Client: My target is a COX assembly mitochondrial protein from ants (Formicidae), and my binder is a nanobody.

Target sequence: MKRFVLVYIFTVISGDPNDRSLRKVEKDVLIPKLMREITRAEKCANEVNDFNECCVNFGLRMIIKCRKENAQMKTCMEKWYYNDDFIKECTEQYLNERSEYRRTGIPKKGRNKRLETSL

Starting nanobody: QVQLVESGGGLVQAGGSLRLSCAASGLTFSPDIMGWFRQAPGKEREFVAAIDKSGITDYADSVKGRFTISRDNSKNTQYLQMNSLKPEDTAVYYCAAVRLFGGDYPGFDAYWGQGTQVTVSS

Predicted structure:
Amino acid sequence: MKRFVLVYIFTVISGDPNDRSLRKVEKDVLIPKLMREITRAEKCANEVNDFNECCVNFGLRMIIKCRKENAQMKTCMEKWYYNDDFIKECTEQYLNERSEYRRTGIPKKGRNKRLETSL
Amino acid sequence: QVQLVESGGGLVQAGGSLRLSCAASGLTFSPDIMGWFRQAPGKEREFVAAIDKSGITDYADSVKGRFTISRDNSKNTQYLQMNSLKPEDTAVYYCAAVRLFGGDYPGFDAYWGQGTQVTVSS
């Protein structure tokens, strides 16, 4: 028997594939998580890569040497986080992925996995 | 809410020693990196020394062998022992505490002290 916490999470992502309503945890946690994943991997990929390379190059000195890369990455990610059209796009993607999961029982494991499976 | 307070700065003769301390208060986390930076008039703030949670250190070439950084994780306090001081070590010394983020939240947040003056007379 699943625990109350696991049952609650399962109840949120299970159900009617055609239902488009959102629970609070989906709005406040799951969709923002999807947004950050897409932003990091796609919208701000260059800024994230530049930051990561800078950190590898400078180690502990990154807090001075990588301030620009850190700021550029944070600014890029913040821009998309508050972008209303992007929020709508990610909400639609979330609902479509949830509908597919409810229909098939096959979960998604992040954005790159979805791109691979859509081919 | 987070405050970093430096102490131990002052005036010292060349060849002398100082020990800087930096205590962090208002933190709800243990810093991943603590460090010291310095800024002389008209120059950019430069790296002096840093230490992570496990005790791994890094030093600017100009201070290696003369300065030693340490930290007390239980007190969120770091120390910089400065030996064999030279007039070119004259600067405002800033302590820093750094929180690293990973996974979905890449980047870091840095917290800085107000600085303490170190003046090395010849």

What does the site look like?

Consultant: It is mostly helical, with a loop at target G59 to R61. Charged residues such as R36, R40 and K74 accompany hydrophobic ones such as F51, I63 and M77. Numbering is sequential along each chain, with no antibody scheme. All structures and outcomes here are computed predictions, unverified by measurement.

Client: In CDR3, binder D104 forms a salt bridge with target K33 but lies near the like-charged E37. Where does D104R land relative to the starting design?

Consultant: Below it, by prediction. The arginine rests against target Y81 and hydrogen-bonds to Y82. Binder Y105 gains contact with target M77, while binder G103 loses its backbone hydrogen bond to target R40. A positive charge probably suits this largely basic patch poorly.

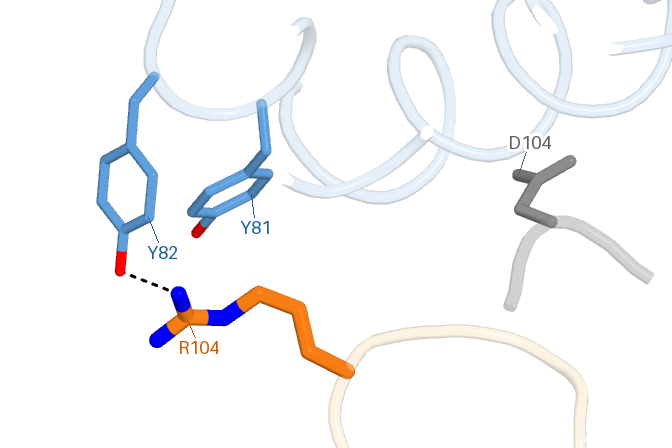
D104R near target Y81 and Y82, with the old binder overlaid on the new pose, the old side chain gray, the new one orange and target residues blue. In every panel, a dashed line is a polar contact in that particular model; some don't hold up in repeat predictions, and the text doesn't count them.

Client: Would ordering D104Y, replacing that same partner of target K33, give me a better binder?

Consultant: No, a worse one is predicted. No reliable pose emerges, so I can only infer that the negative charge is missed.

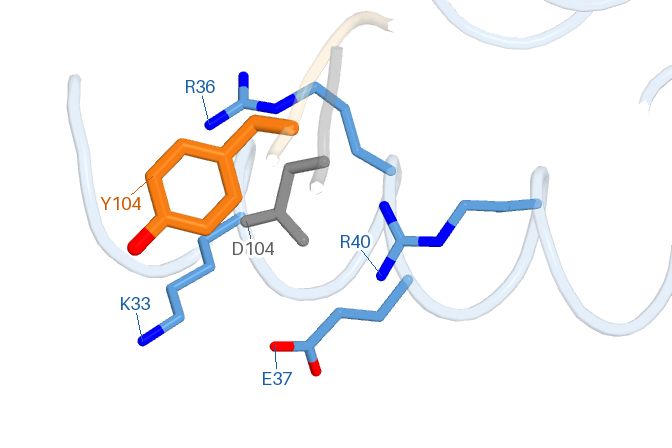
D104Y with target K33, R36, E37 and R40.

Client: P106 in CDR3 sits against target R40, M73 and M77. Is P106W going to bind worse?

Consultant: Yes, far worse in the model, and its placement is uncertain. Tryptophan may be too large here, and it removes proline's restraint on the loop.

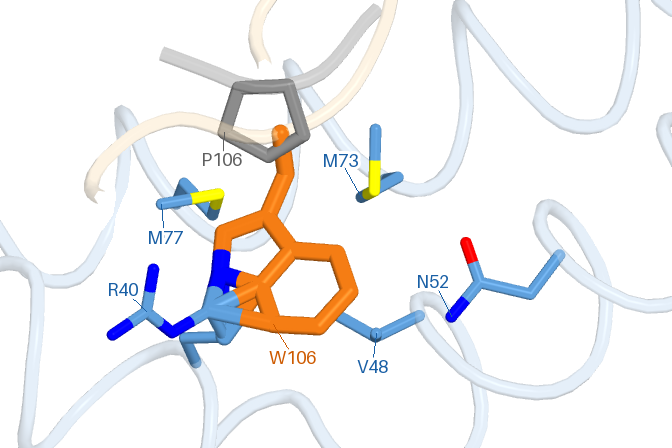
P106W with target R40, V48, N52, M73 and M77.

Client: F108 in CDR3 contacts target F51, M62, I63 and N70, and makes backbone hydrogen bonds with N70 and K74. With F108I, which way would binding move?

Consultant: Downward, most likely. Its contacts cannot be assigned confidently, but a shorter, branched side chain probably cannot fill the ring's space.

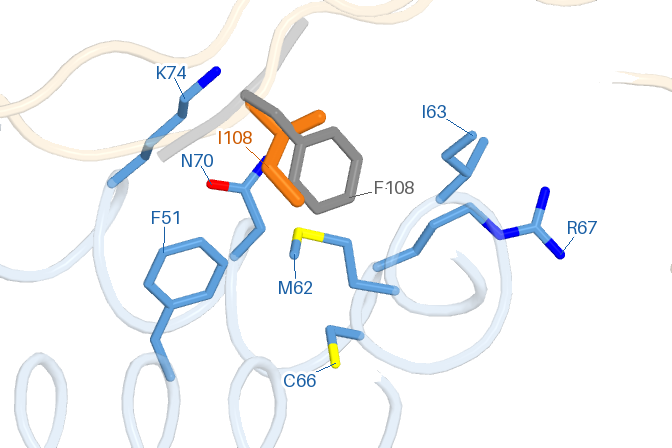
F108I with target F51, M62, I63, C66, R67, N70 and K74.

Client: What is the impact of F108S, which swaps that same ring beside target F51 for serine?

Consultant: Predicted binding strength decreases, with no dependable pose. A small polar group presumably leaves the hydrophobic surface uncovered.

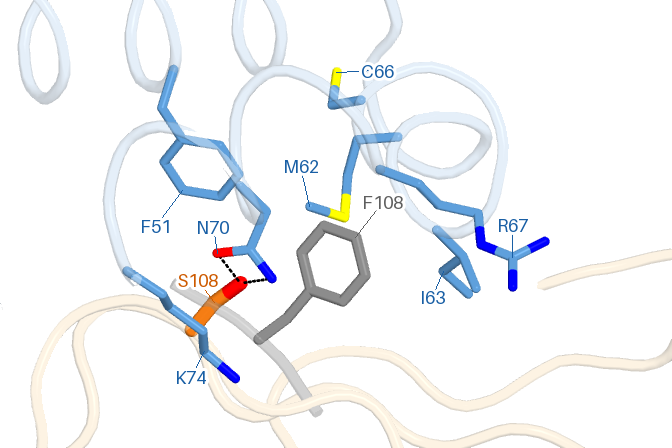
F108S with target F51, M62, I63, C66, R67, N70 and K74.

Client: Y105 in CDR3 leans on target R36 and hydrogen-bonds to it. Does Y105W disrupt association?

Consultant: No, predicted association is strongly promoted. Tryptophan keeps the packing against target R36 and adds M77 and Y81. Its broader ring probably buries enough surface to outweigh losing both that hydrogen bond and binder D104's salt bridge to target K33. This becomes the best design so far, and Y105W is carried forward.

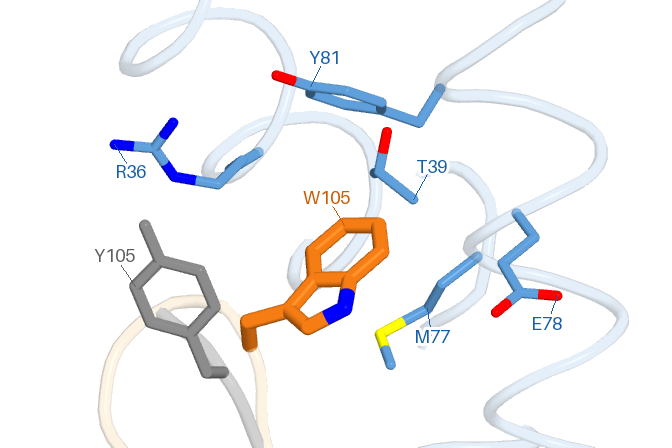
Y105W with target R36, T39, M77, E78 and Y81.

Client: A96 in CDR3 only grazes target I63. Where does A96F land relative to the best design so far?

Consultant: On par in the predictions, so it is not kept. Phenylalanine packs against target I63, and binder D104 regains its bridge to target K33. Target I64 gains contact with binder F47 but loses binder W112, so the changes may cancel.

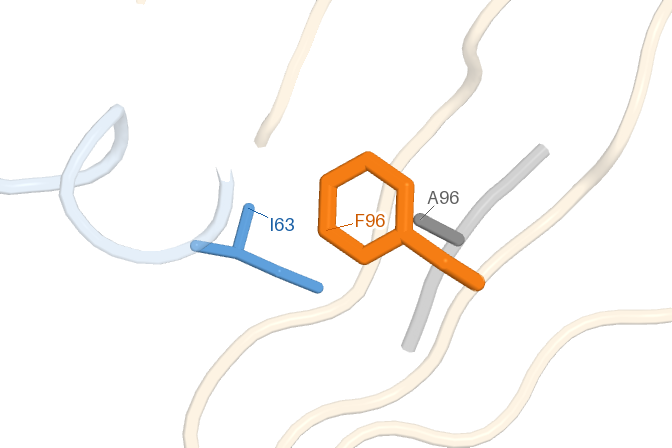
A96F beside target I63.

Client: Binder D104 now lies against target R36 and E37, forming a salt bridge with R36. Would ordering D104Q give me a better binder?

Consultant: No, a far worse one is expected. Glutamine still touches target R36 and hydrogen-bonds to it, but the salt bridge is gone, and binder W112 loses target I64. Together with the arginine and tyrosine variants, this suggests that the negative charge matters.

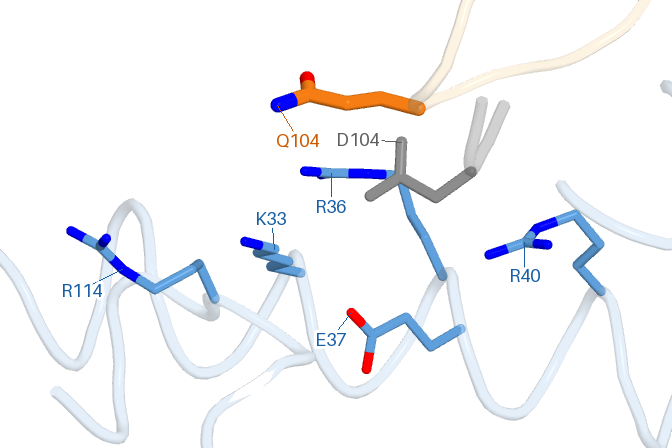
D104Q with target K33, R36, E37, R40 and R114.

Client: K53 in CDR2 has no consistent contact with the target. Is K53R going to bind worse?

Consultant: No, about equally in the model, and lysine stays. Arginine finds no steady partner either, which may explain the tie. Binder D104 bridges to target K33 and binder W105 reaches target T39, without evident benefit.

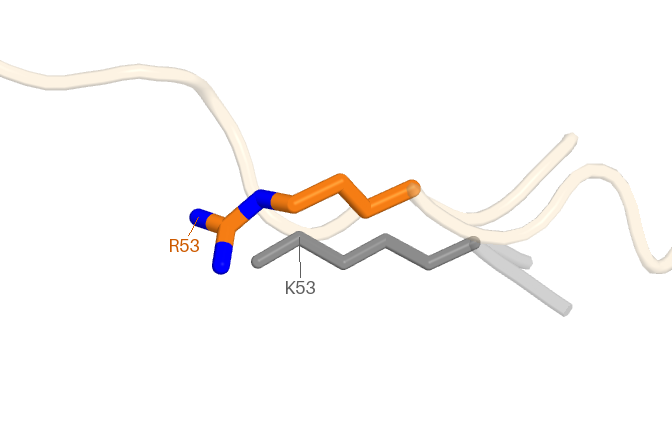
K53R on the binder.

Client: Y59 in CDR2 makes a backbone hydrogen bond to target R61. If the best design so far acquires Y59L, which way does binding move?

Consultant: Probably nowhere, so tyrosine stays. Leucine keeps the bond, which plausibly needs no particular side chain. Binder I33 gains target I63 and binder D104 bridges to target K33, while binder W112 loses target I64.

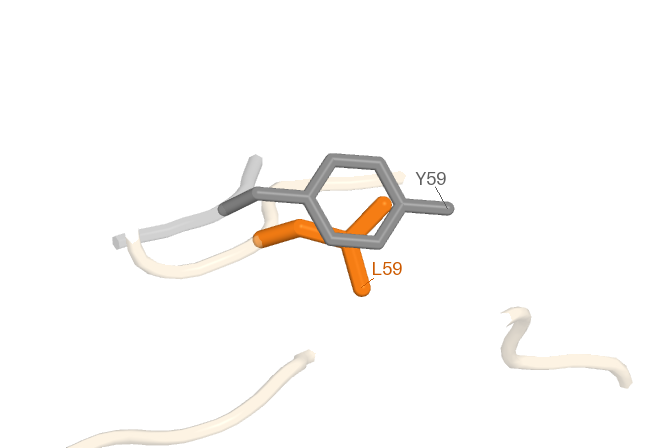
Y59L on the binder.

Client: What does P106Y do, replacing the binder proline that nestles against target R40, M73 and M77?

Consultant: Computed binding strength drops sharply, leaving no trustworthy pose. As with tryptophan, a bulky ring probably crowds the site or alters the loop's shape.

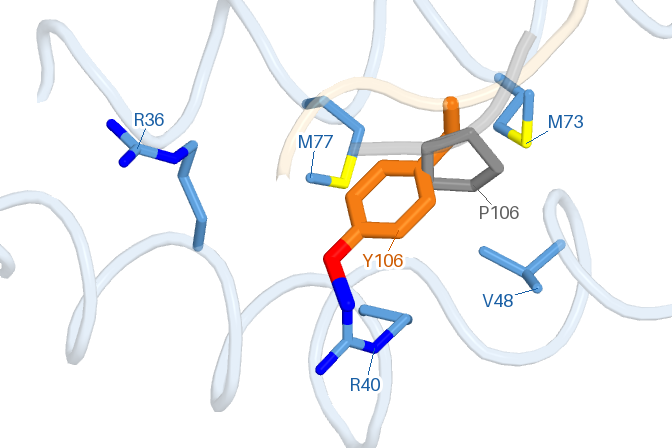
P106Y with target R36, R40, V48, M73 and M77.

Client: G107 in CDR3 lightly brushes target F51, N70 and M73. Does G107D disrupt association?

Consultant: Yes, severely, by prediction. No clear binding arrangement emerges. There may be no room for a charged side chain, or the turn may need glycine's backbone freedom.

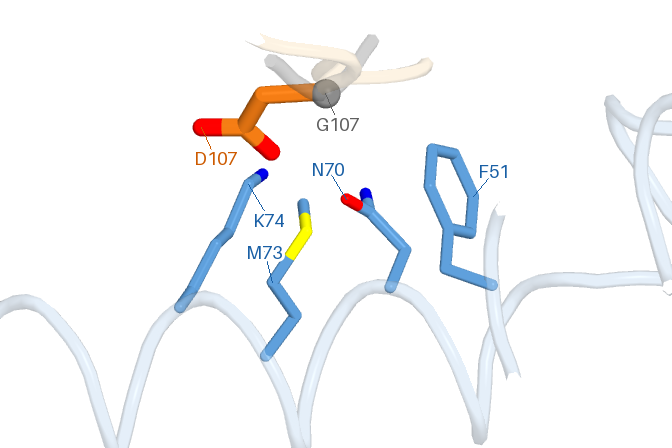
G107D with target F51, N70, M73 and K74.

Client: G103 in CDR3 now only skims target R40. Where does G103D land against the best design so far?

Consultant: Below it in the model. The aspartate finds no lasting partner, and binder W112 loses target I64. These contacts explain little, though glycine's flexibility may help the loop.

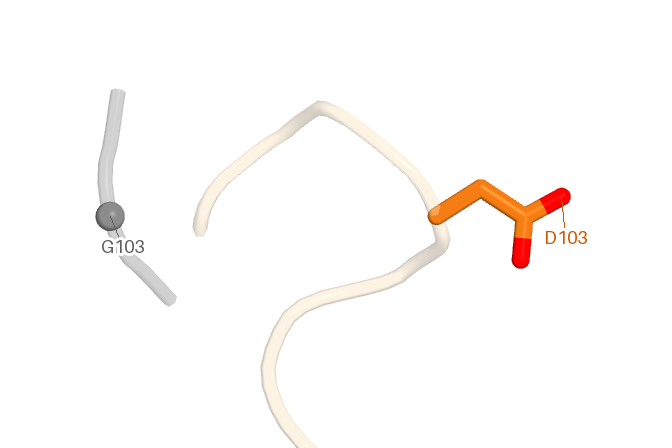
G103D, with the old binder overlaid on the new pose.

Client: Binder F108 now touches target F51, M62, I63, C66, R67 and N70, with backbone hydrogen bonds to N70 and K74. Would ordering F108K give me a better binder?

Consultant: No, a far worse one is predicted, with its pose unresolved. Burying a charge among hydrophobic residues is costly, and all three substitutions here suggest a need for the ring.

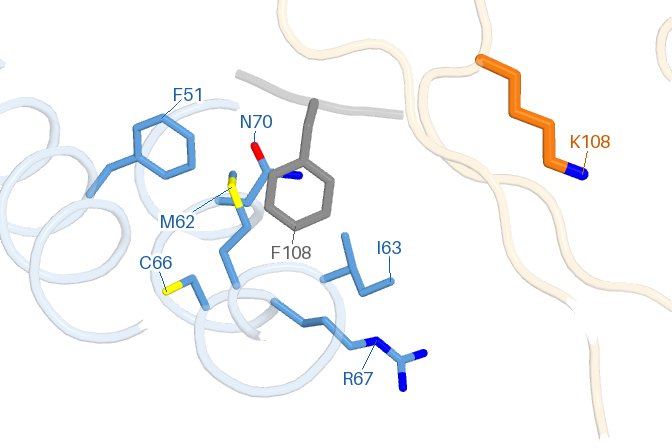
F108K overlaid on the earlier design's pose, with target F51, M62, I63, C66, R67 and N70.

Client: V98 in CDR3 rests on target I63. Is V98L going to bind worse?

Consultant: No, it is predicted to bind better, and the mutation is kept. Leucine touches both target M62 and I63, so its extra reach probably covers this patch more fully. Binder L100 gives up target M62, while binder W105 gains target T39.

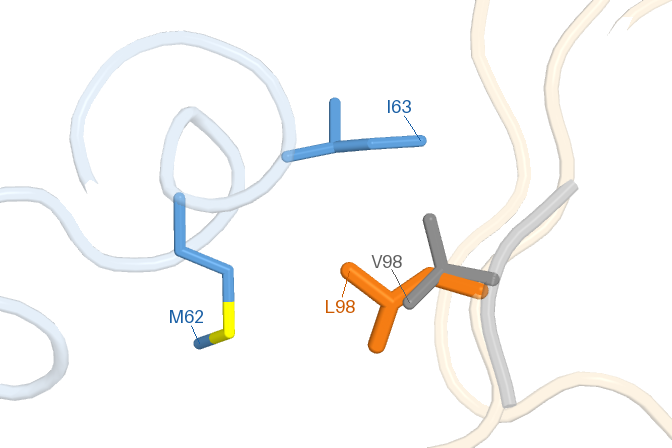
V98L with target M62 and I63.

Client: Which design is best overall?

Consultant: Y105W+V98L, which is predicted to bind far better than the starting nanobody and has a confidently modelled interface.

Final sequence: QVQLVESGGGLVQAGGSLRLSCAASGLTFSPDIMGWFRQAPGKEREFVAAIDKSGITDYADSVKGRFTISRDNSKNTQYLQMNSLKPEDTAVYYCAALRLFGGDWPGFDAYWGQGTQVTVSS

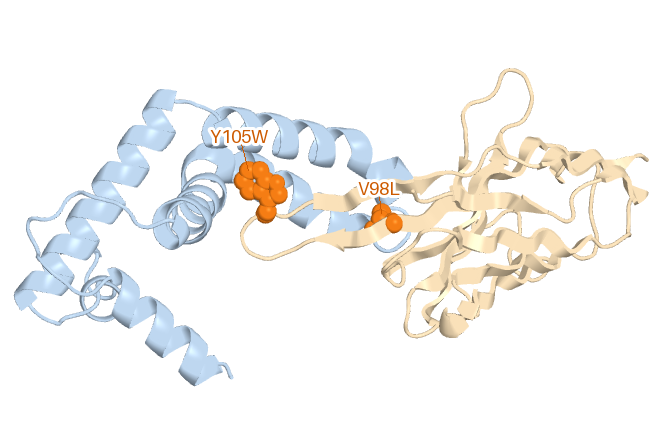
The final complex, with the target pale blue, the binder pale orange and the side chains of Y105W+V98L as orange spheres.

Client: So what does this target want from a binder?

Consultant: The predictions favor a CDR3 that fits its hydrophobic surfaces closely. That means a broad aromatic at binder 105 against target R36, M77 and Y81, phenylalanine at binder 108 against target F51, M62 and I63, and leucine at binder 98 over target M62 and I63. They also favor a negative charge at binder 104 beside target R36, with proline at 106 and glycines at 103 and 107 in the same loop.

Around that core, binder D58 and D109 form modelled salt bridges with target R61 and K74 respectively, and binder F37 and W112 cover target I63 and I64, although no variant tests those positions. The mutations at binder 53, 59 and 96 bring no predicted gain. The predictions argue against removing the charge at binder 104, putting bulky rings at 106, replacing either glycine with aspartate, or trading the ring at 108 for an aliphatic, polar or charged side chain.